# Substitutions in a minibinder against DinB

The binder covers a largely helical surface of the damage-inducible protein DinB from Bacteroidota. Leucine, isoleucine and methionine side chains form a nonpolar patch there, bordered by a loop and by charged residues, including several arginines.

Target sequence: MKYHFAKLMNYEVWANEQVIQALQSLDRPDTRSLELLSHILAAHLTWYNRAREVRAYIPLWETKDFSECVIMLRNITQRWQELIDQSEELTFGRTVSYTNSKDETHFSSLYEILTHLMLHSGYHRGQLVSHLKGKMQELPVTDFIVFAREDARK

Starting sequence of the 91-residue minibinder: QKKMSEEERKAKKEVLKRILERLSDLEEKGAPRSEIVKELKEAAENVDEDDPDFKEIMDIIKKLAKAANDDSEFNILVEELYTLLITLVFQ

A model of the two together, with the target as the first chain:
Amino acid sequence: MKYHFAKLMNYEVWANEQVIQALQSLDRPDTRSLELLSHILAAHLTWYNRAREVRAYIPLWETKDFSECVIMLRNITQRWQELIDQSEELTFGRTVSYTNSKDETHFSSLYEILTHLMLHSGYHRGQLVSHLKGKMQELPVTDFIVFAREDARK
Amino acid sequence: QKKMSEEERKAKKEVLKRILERLSDLEEKGAPRSEIVKELKEAAENVDEDDPDFKEIMDIIKKLAKAANDDSEFNILVEELYTLLITLVFQ
């Protein structure tokens, strides 16, 4: 599990960097693009805090500016990478207890949380790339298999 | 009970970003612990020590200085500092 999730988190960095580079090529990234990118990052932070047993309110749909998104991508994914690197195989099966916005207590394994983050990011990156249609000539490529082929070559 | 103005919130966030980015730079280059402690103290110089968030940040930095010879304790404190900084910046 450790190698698998380390590779998926490296993919997350790469995929979000493809989006950041595309937005950087625009004169002014629009509010909807920043909203979707901010939401991806807010989810990563929310789940990281849950995995670390830190209770903090993170606005899930508050739009951050472009420079904040760049800073947060670097730091949030770096902390996830470190958590995965320091984890042992049994640790991925550990149960995380957390409370949702409705004050309901839930339990999920670390492995399920990491899987959720990858699927959740993919969903919203799909929305983001679709939103960029007609705003730029070449859309960013965020396909996992493209990353995996390039990563194998180094 | 005092409320922060929008200008004060922006200024606080810029200080928090500076501290966070300094810590990230040090970690990426594999800086020795004594350098991490020194640079964090410098990055947090002149913060508002009456602000509860900065007080908590400064307390963690003081604990880091005392833990310089204990790998496990130092790493735990670094992670606590990261989690606090990222949360405050993005909150």
């Amino acid at each position: 599990m450790k190698y698998h999730f380390a590779k998926l988190m490296n993919y997350e960095v790469w995929a979000n960097e493809q989006v950041i580079q595309a937005l950087q090529s625009l004169d002014r990234p629009d509010t909807r693009s920043l909203e979707l990118l901010s939401h991806i990052l807010a989810a990563h932070l929310t789940w990281y805090n849950r995995a670390r047993e830190v209770r903090a309110y993170i606005p899930l749909w508050e739009t951050k500016d472009f420079s904040e998104c760049v800073i947060m991508l670097r730091n949030i994914t770096q902390r996830w990478q470190e958590l995965i690197d320091q984890s042992e195989e049994l640790t991925f099966g550990r149960t995380v207890s957390y409370t949702n916005s409705k004050d309901e207590t839930h339990f999920s394994s670390l492995y399920e949380i990491l899987t959720h983050l990858m699927l959740h990011s993919g969903y919203h990156r799909g929305q983001l790339v679709s939103h960029l249609k007609g705003k730029m000539q070449e859309l960013p490529v965020t396909d996992f298999i493209v990353f995996a082929r390039e990563d194998a070559r180094k | 009970q005092k409320k922060m103005s929008e200008e004060e919130r922006k200024a606080k966030k810029e200080v928090l970003k500076r501290i966070l980015e300094r810590l990230s730079d040090l970690e990426e280059k594999g800086a020795p612990r004594s350098e991490i402690v020194k640079e964090l103290k410098e990055a947090a110089e002149n913060v508002d020590e009456d602000d509860p968030d900065f007080k908590e940040i400064m307390d963690i930095i003081k604990k880091l200085a005392k833990a310089a010879n204990d790998d496990s304790e130092f790493n735990i404190l670094v992670e606590e500092l990261y989690t606090l900084l990222i949360t405050l910046v993005f909150q």

The binder meets this surface with helices 1 and 4 and its C-terminus. All structures and binding changes here are computational predictions, not observations. Each variant is made from, and compared with, the current lead, which is initially the starting design. Substitutions always refer to the binder.

## p.Glu28Tyr and p.Phe90Gln

The predicted consequence of p.Glu28Tyr with p.Phe90Gln is greatly weakened binding. In the lead, binder Glu28 on helix 1 forms a salt bridge with target Arg74, while Phe90 on helix 4 nestles among target Leu41, Ala42, Leu45, Ile58, Lys64 and Met72. The variant cannot be placed reliably. Losing the charge or putting a polar amide in a greasy pocket could each be responsible.

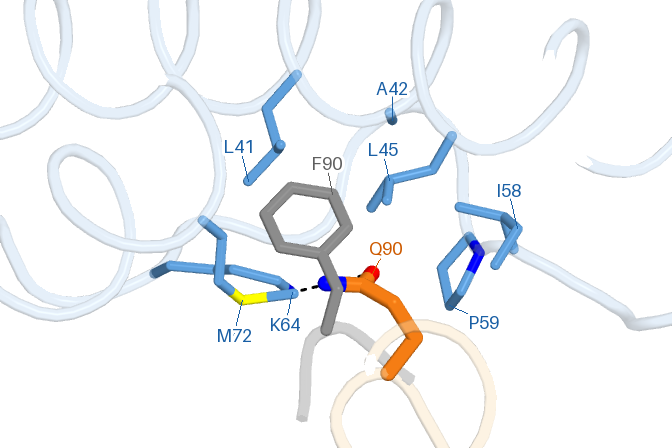
Close-up of p.Phe90Gln near target Leu41, Leu45, Ile58 and Met72, with the old side chain gray, the new one orange and target residues blue. Throughout, dashed lines are the polar contacts of just the one model drawn; only those that persist from model to model count as bonds in the text.

## p.Ser24Val, p.Asp25Asn, p.Glu79Val and p.Tyr82Trp

With p.Ser24Val, p.Asp25Asn, p.Glu79Val and p.Tyr82Trp, the predicted interaction suffers badly. On helix 1, Val24 cannot make serine's hydrogen bond to target Asn75, and Asn25 gives up the salt bridge to target Arg74. On helix 4, Val79 still touches target Arg52 but loses glutamate's bonds to target Tyr48 and Arg79. Trp82 covers more surface than tyrosine, apparently without offsetting the combined polar losses.

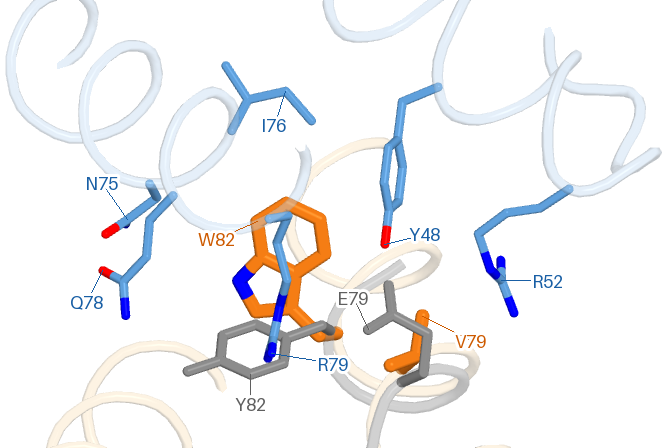
Close-up of p.Tyr82Trp and p.Glu79Val with target Tyr48, Arg52, Asn75 and Arg79.

## p.Ala43Ile

For p.Ala43Ile, the predicted effect is roughly neutral for binding. The position lies on helix 2, where neither alanine nor the bulkier isoleucine makes lasting contact with the target, which probably explains the indifference. The substitution is not kept.

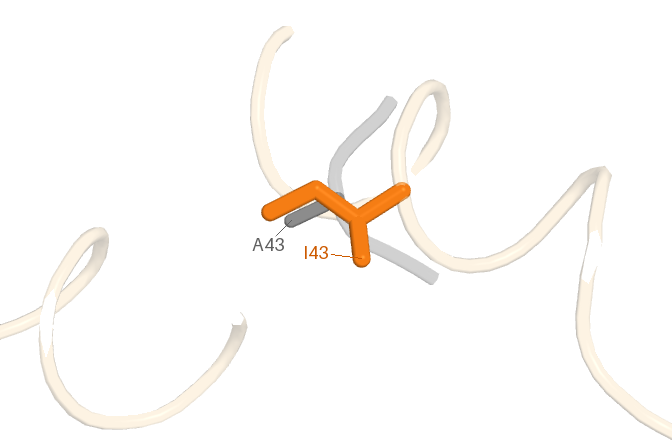
Close-up of p.Ala43Ile, with no target residue near enough to draw.

## p.Ile86Leu

In the p.Ile86Leu variant, the binder's predicted hold on the target is stronger. Ile86, on helix 4, rests against target Leu45, Met72, Asn75, Ile76 and Arg79. Leucine keeps Leu45, Met72 and Asn75, and binder Ser24 gains a hydrogen bond to target Gln78. Leucine branches farther from the backbone and suits helices better, so fit may matter more than breadth of contact. This variant becomes the current lead.

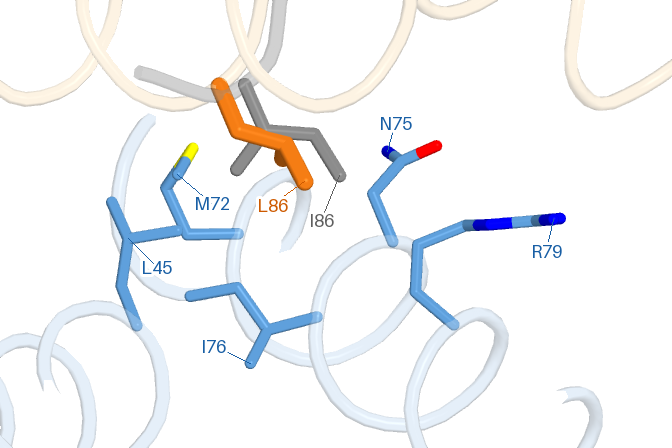
Close-up of p.Ile86Leu with target Leu45, Met72, Asn75, Ile76 and Arg79.

## p.Lys17Ile, p.Ser24Lys, p.Glu79Met and p.Phe90Leu

Combining p.Lys17Ile, p.Ser24Lys, p.Glu79Met and p.Phe90Leu weakens predicted binding sharply. No dependable arrangement of the complex emerges. The substitutions remove the charges that pair binder Lys17 with target Glu68 and binder Glu79 with target Arg79, replace the serine that bonds to target Asn75 and Gln78, and take the ring out of the pocket. Their individual costs cannot be separated.

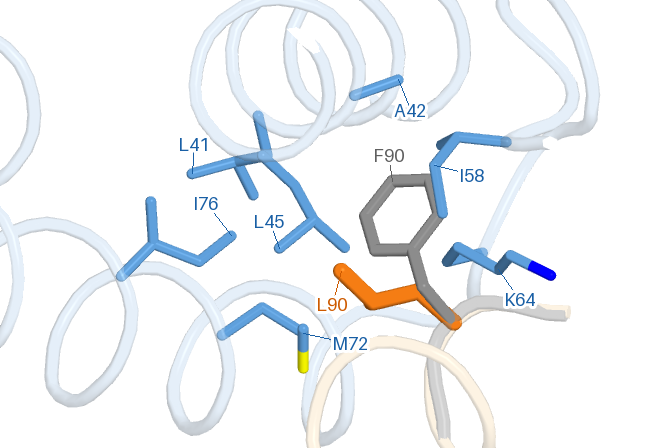
Close-up of p.Phe90Leu, laid onto the earlier design's pose, with target Leu41, Leu45, Ile58 and Met72.

## p.Glu79Asp

With p.Glu79Asp alone, the modelled interaction suffers severely. Aspartate retains glutamate's hydrogen bond to target Tyr48 and salt bridge to target Arg79, and adds a salt bridge to target Arg52. These contacts do not explain the loss. One possibility is that the shorter side chain reaches its partners only at some cost to the fit elsewhere.

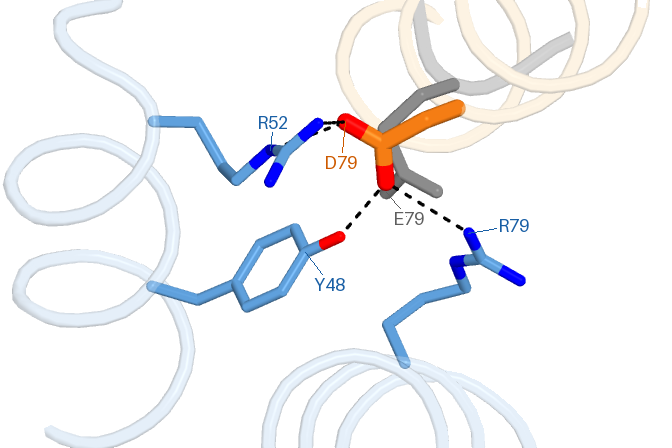
Close-up of p.Glu79Asp with target Tyr48, Arg52 and Arg79.

## p.Ser24Asn and p.Glu79Asp

For p.Ser24Asn with p.Glu79Asp, the predicted effect is strongly unfavorable for binding. Binder Asp79 makes the same contacts as in the previous variant. Asn24 leans against target Asn75 without serine's hydrogen bonds to Asn75 and Gln78. Since aspartate fares poorly by itself, the result says little against asparagine.

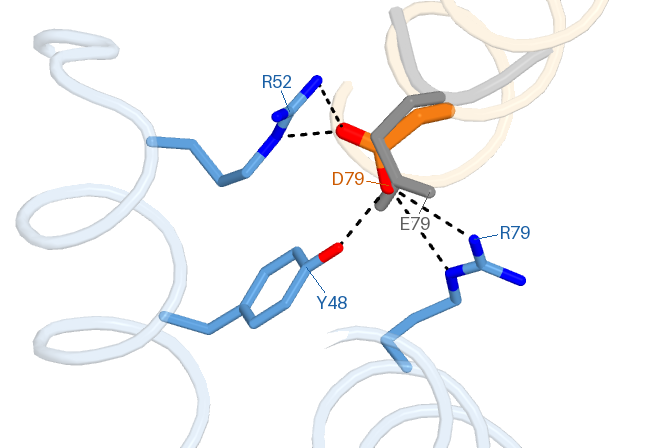
Close-up of p.Glu79Asp, from the variant that includes p.Ser24Asn, with target Tyr48, Arg52 and Arg79.

## p.Leu20Ile and p.Glu79Asp

In the variant with p.Leu20Ile and p.Glu79Asp, the binder's computed hold is stronger. On helix 1, Leu20 touches only target Asn75, whereas isoleucine also reaches the nonpolar Ile71. Binder Asp79 again bridges target Arg52 and Arg79, and now lies against Tyr48 while bonding to it. Binder Glu27 picks up target Gln78 and Arg79, and Lys17 trades target Glu68 for Ser67.

Isoleucine thus turns an unfavorable substitution into a favorable pair, perhaps by reseating helix 1, though it is not tested alone. Both substitutions enter the current lead.

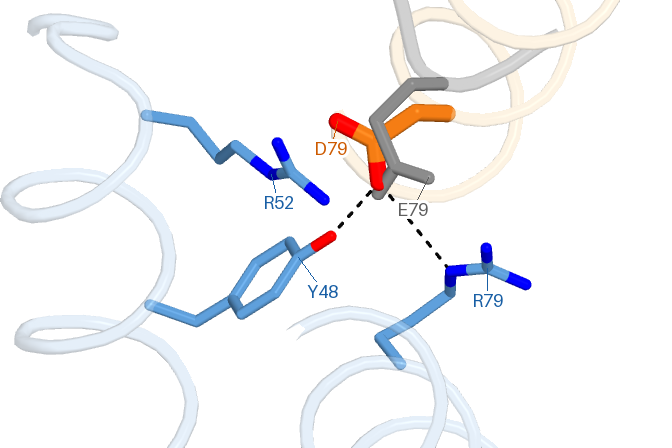
Close-up of p.Glu79Asp, from the variant that includes p.Leu20Ile, with target Tyr48, Arg52 and Arg79.

## p.Ile20Met, p.Tyr82Phe, p.Phe90Tyr and p.Gln91Leu

The expected consequence of p.Ile20Met, p.Tyr82Phe, p.Phe90Tyr and p.Gln91Leu is much weaker binding. Met20 only grazes target Ile71 and Asn75, and Phe82 lacks the hydroxyl that bonds to target Gln78. Tyr90 gains a hydrogen bond to the backbone of target Pro59, while the terminal Leu91 touches that proline but loses glutamine's links to target Tyr57 and Lys64. Any of these changes could contribute.

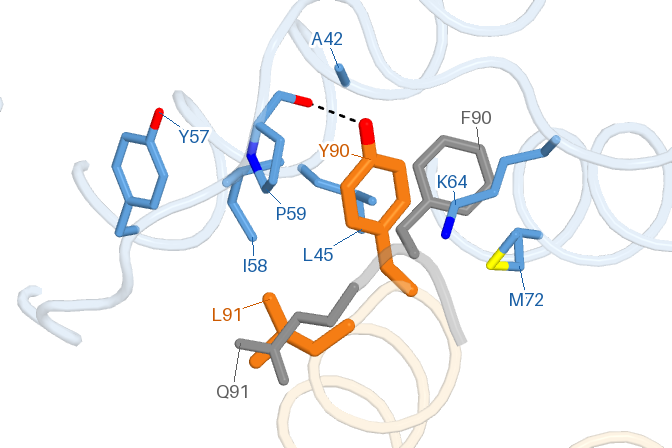
Close-up of p.Phe90Tyr and p.Gln91Leu with target Leu45, Tyr57, Pro59 and Lys64.

## p.Phe90Tyr

With p.Phe90Tyr by itself, the predicted interaction suffers heavily. The ring stays in the pocket, leaves target Glu68, reaches Leu45, Ile58 and Pro59, and again bonds to the Pro59 backbone. Meanwhile binder Lys17 and Ile20 both lose target Ile71. Accommodating the hydroxyl may shift the binder, and the new bond may not repay the cost of burying a polar group.

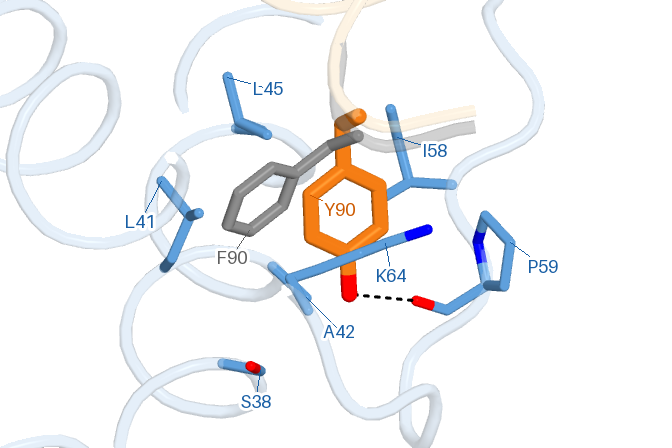
Close-up of p.Phe90Tyr with target Leu41, Ala42, Leu45, Ile58 and Pro59.

## p.Glu21Leu

For p.Glu21Leu, the computed effect is highly unfavorable for binding. Both side chains lie against target Ile71 from helix 1, so the direct contact does not account for the drop. Nearby, binder Lys17 leaves target Ser67 and Ile71 for Glu68, and Lys13 loses its salt bridge to that glutamate. Glu21 may help position Lys17, a helical turn away.

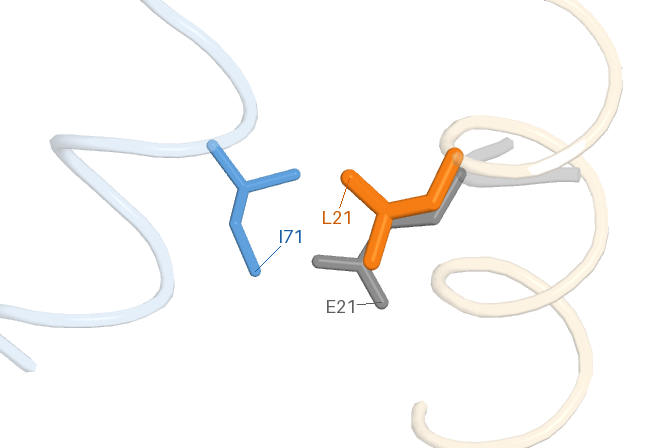
Close-up of p.Glu21Leu with target Ile71.

## p.Ser24Asn

In the p.Ser24Asn variant, the binder's predicted hold is essentially unchanged. Asparagine preserves serine's hydrogen bond to target Asn75 and adds contact with Arg74. However, binder Ile20, Asp25 and Glu27 lose their links to target Asn75, Arg74 and Gln78, respectively. Gains and losses seem to cancel, and the current lead stays.

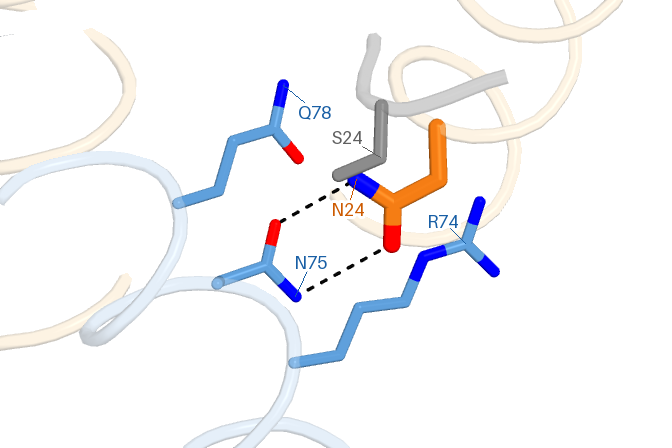
Close-up of p.Ser24Asn with target Arg74, Asn75 and Gln78.

## p.Lys13Pro

The predicted consequence of p.Lys13Pro is a steep loss of binding. Lys13 sits near the like-charged target Lys64 but forms a salt bridge with Glu68; proline engages neither. Proline also lacks the backbone NH that a helix needs and may distort helix 1. The effect extends to helix 4, where Thr83 loses target Val54 and Thr87 its hydrogen bond to target Asn49.

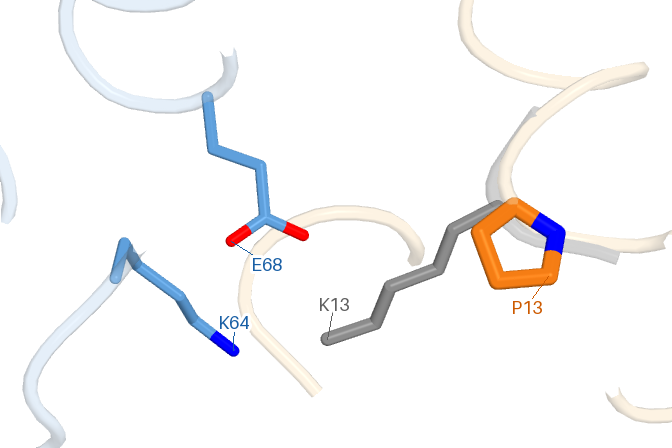
Close-up of p.Lys13Pro with target Lys64 and Glu68.

## p.Ser24Asn, p.Glu45Lys, p.Phe74Trp and p.Val89Leu

With p.Ser24Asn, p.Glu45Lys, p.Phe74Trp and p.Val89Leu, the modelled interaction benefits. Asn24 repeats its contacts with target Arg74 and Asn75. Binder positions 45, in a loop, and 74, on helix 4, have no persistent target contact before or after. Near the end of helix 4, Val89 touches target Glu68, and the longer leucine also reaches Ile71. That nonpolar contact is a plausible source of the gain, but no variant isolates it. All four substitutions join the current lead.

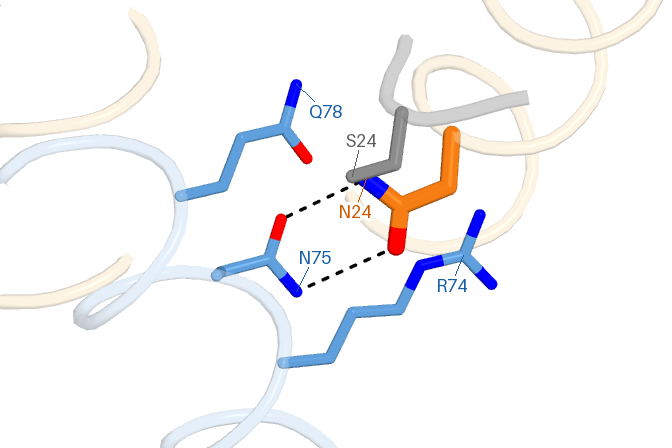
Close-up of p.Ser24Asn with target Arg74, Asn75 and Gln78.

## p.Phe90Asn and p.Gln91Met

For p.Phe90Asn with p.Gln91Met, the expected effect is very unfavorable for binding. Asn90 hydrogen-bonds to target Lys64 but no longer reaches Leu41 and Ala42 as phenylalanine does. Met91 merely brushes target Tyr57 and Pro59, giving up glutamine's bonds to Tyr57 and Lys64. An underfilled pocket and a looser terminus may both contribute.

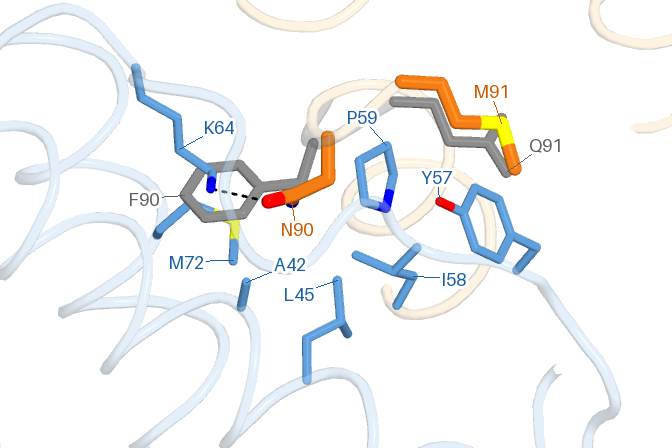
Close-up of p.Phe90Asn and p.Gln91Met with target Ala42, Leu45, Tyr57, Pro59 and Lys64.

## p.Lys17Glu, p.Glu21Gln, p.Leu86Ala and p.Gln91His

In the variant with p.Lys17Glu, p.Glu21Gln, p.Leu86Ala and p.Gln91His, the predicted hold is far weaker. Its placement is too uncertain to read contacts from. In the lead, Lys17 pairs with target Asp65 and lies against Glu68, so a negative charge there probably meets repulsion. Alanine removes most of the side chain touching target Met72, Asn75 and Ile76. The changes at Glu21, beside target Ile71, and Gln91, beside target Tyr57, cannot be judged separately.

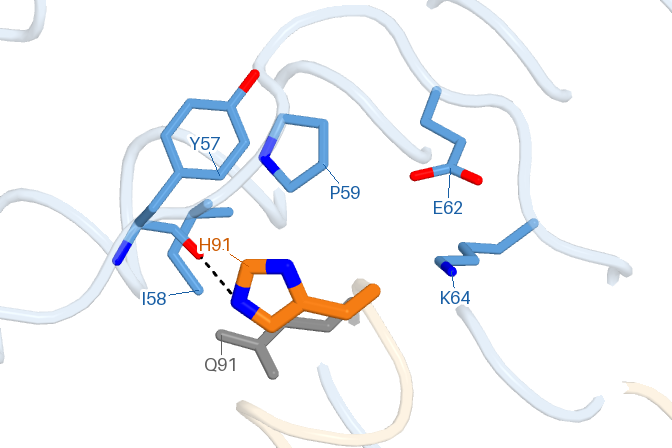
Close-up of p.Gln91His with target Tyr57, Pro59 and Lys64.

## The resulting design

The best design overall carries p.Leu20Ile, p.Ser24Asn, p.Glu45Lys, p.Phe74Trp, p.Glu79Asp, p.Ile86Leu and p.Val89Leu. Its predicted binding is far better than that of the starting design, and its interface is modelled with confidence.

Final sequence: QKKMSEEERKAKKEVLKRIIERLNDLEEKGAPRSEIVKELKEAAKNVDEDDPDFKEIMDIIKKLAKAANDDSEWNILVDELYTLLLTLLFQ

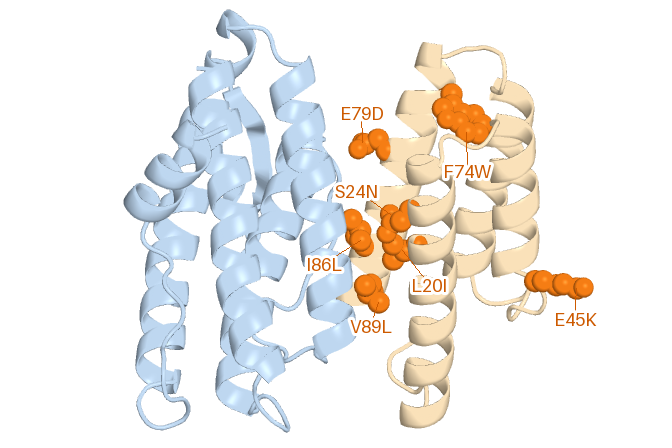
The whole final complex, with the target pale blue, the binder pale orange and side chains that differ from the start shown as orange spheres.

## What this target wants from a binder

The predictions favor a nonpolar center on helix 4: Phe90 in the pocket formed by target Leu41, Ala42, Leu45 and Met72, and Leu86 against target Met72 and Ile76. Every variant that replaces Phe90 fares much worse, although only tyrosine is tested alone. Binder Ile20 and Leu89 cover target Ile71, with both supported only in combinations.

Around this center, the predictions favor complementary polar groups. Binder position 79 suits an acid facing target Tyr48, Arg52 and Arg79, with aspartate favored only alongside Ile20. Lys13 and Lys17 meet target Glu68 and Asp65, and Glu28 meets target Arg74. Position 24 accepts serine or asparagine beside target Asn75, while Thr87 and Gln91 bond to target Asn49 and the Tyr57 backbone.

The predictions argue against proline at binder position 13, leucine at 21, polar groups at 90, and stripping several polar contacts at once. They also caution against judging a substitution by its own contacts, since an added hydrogen bond or salt bridge can accompany a much poorer predicted interaction.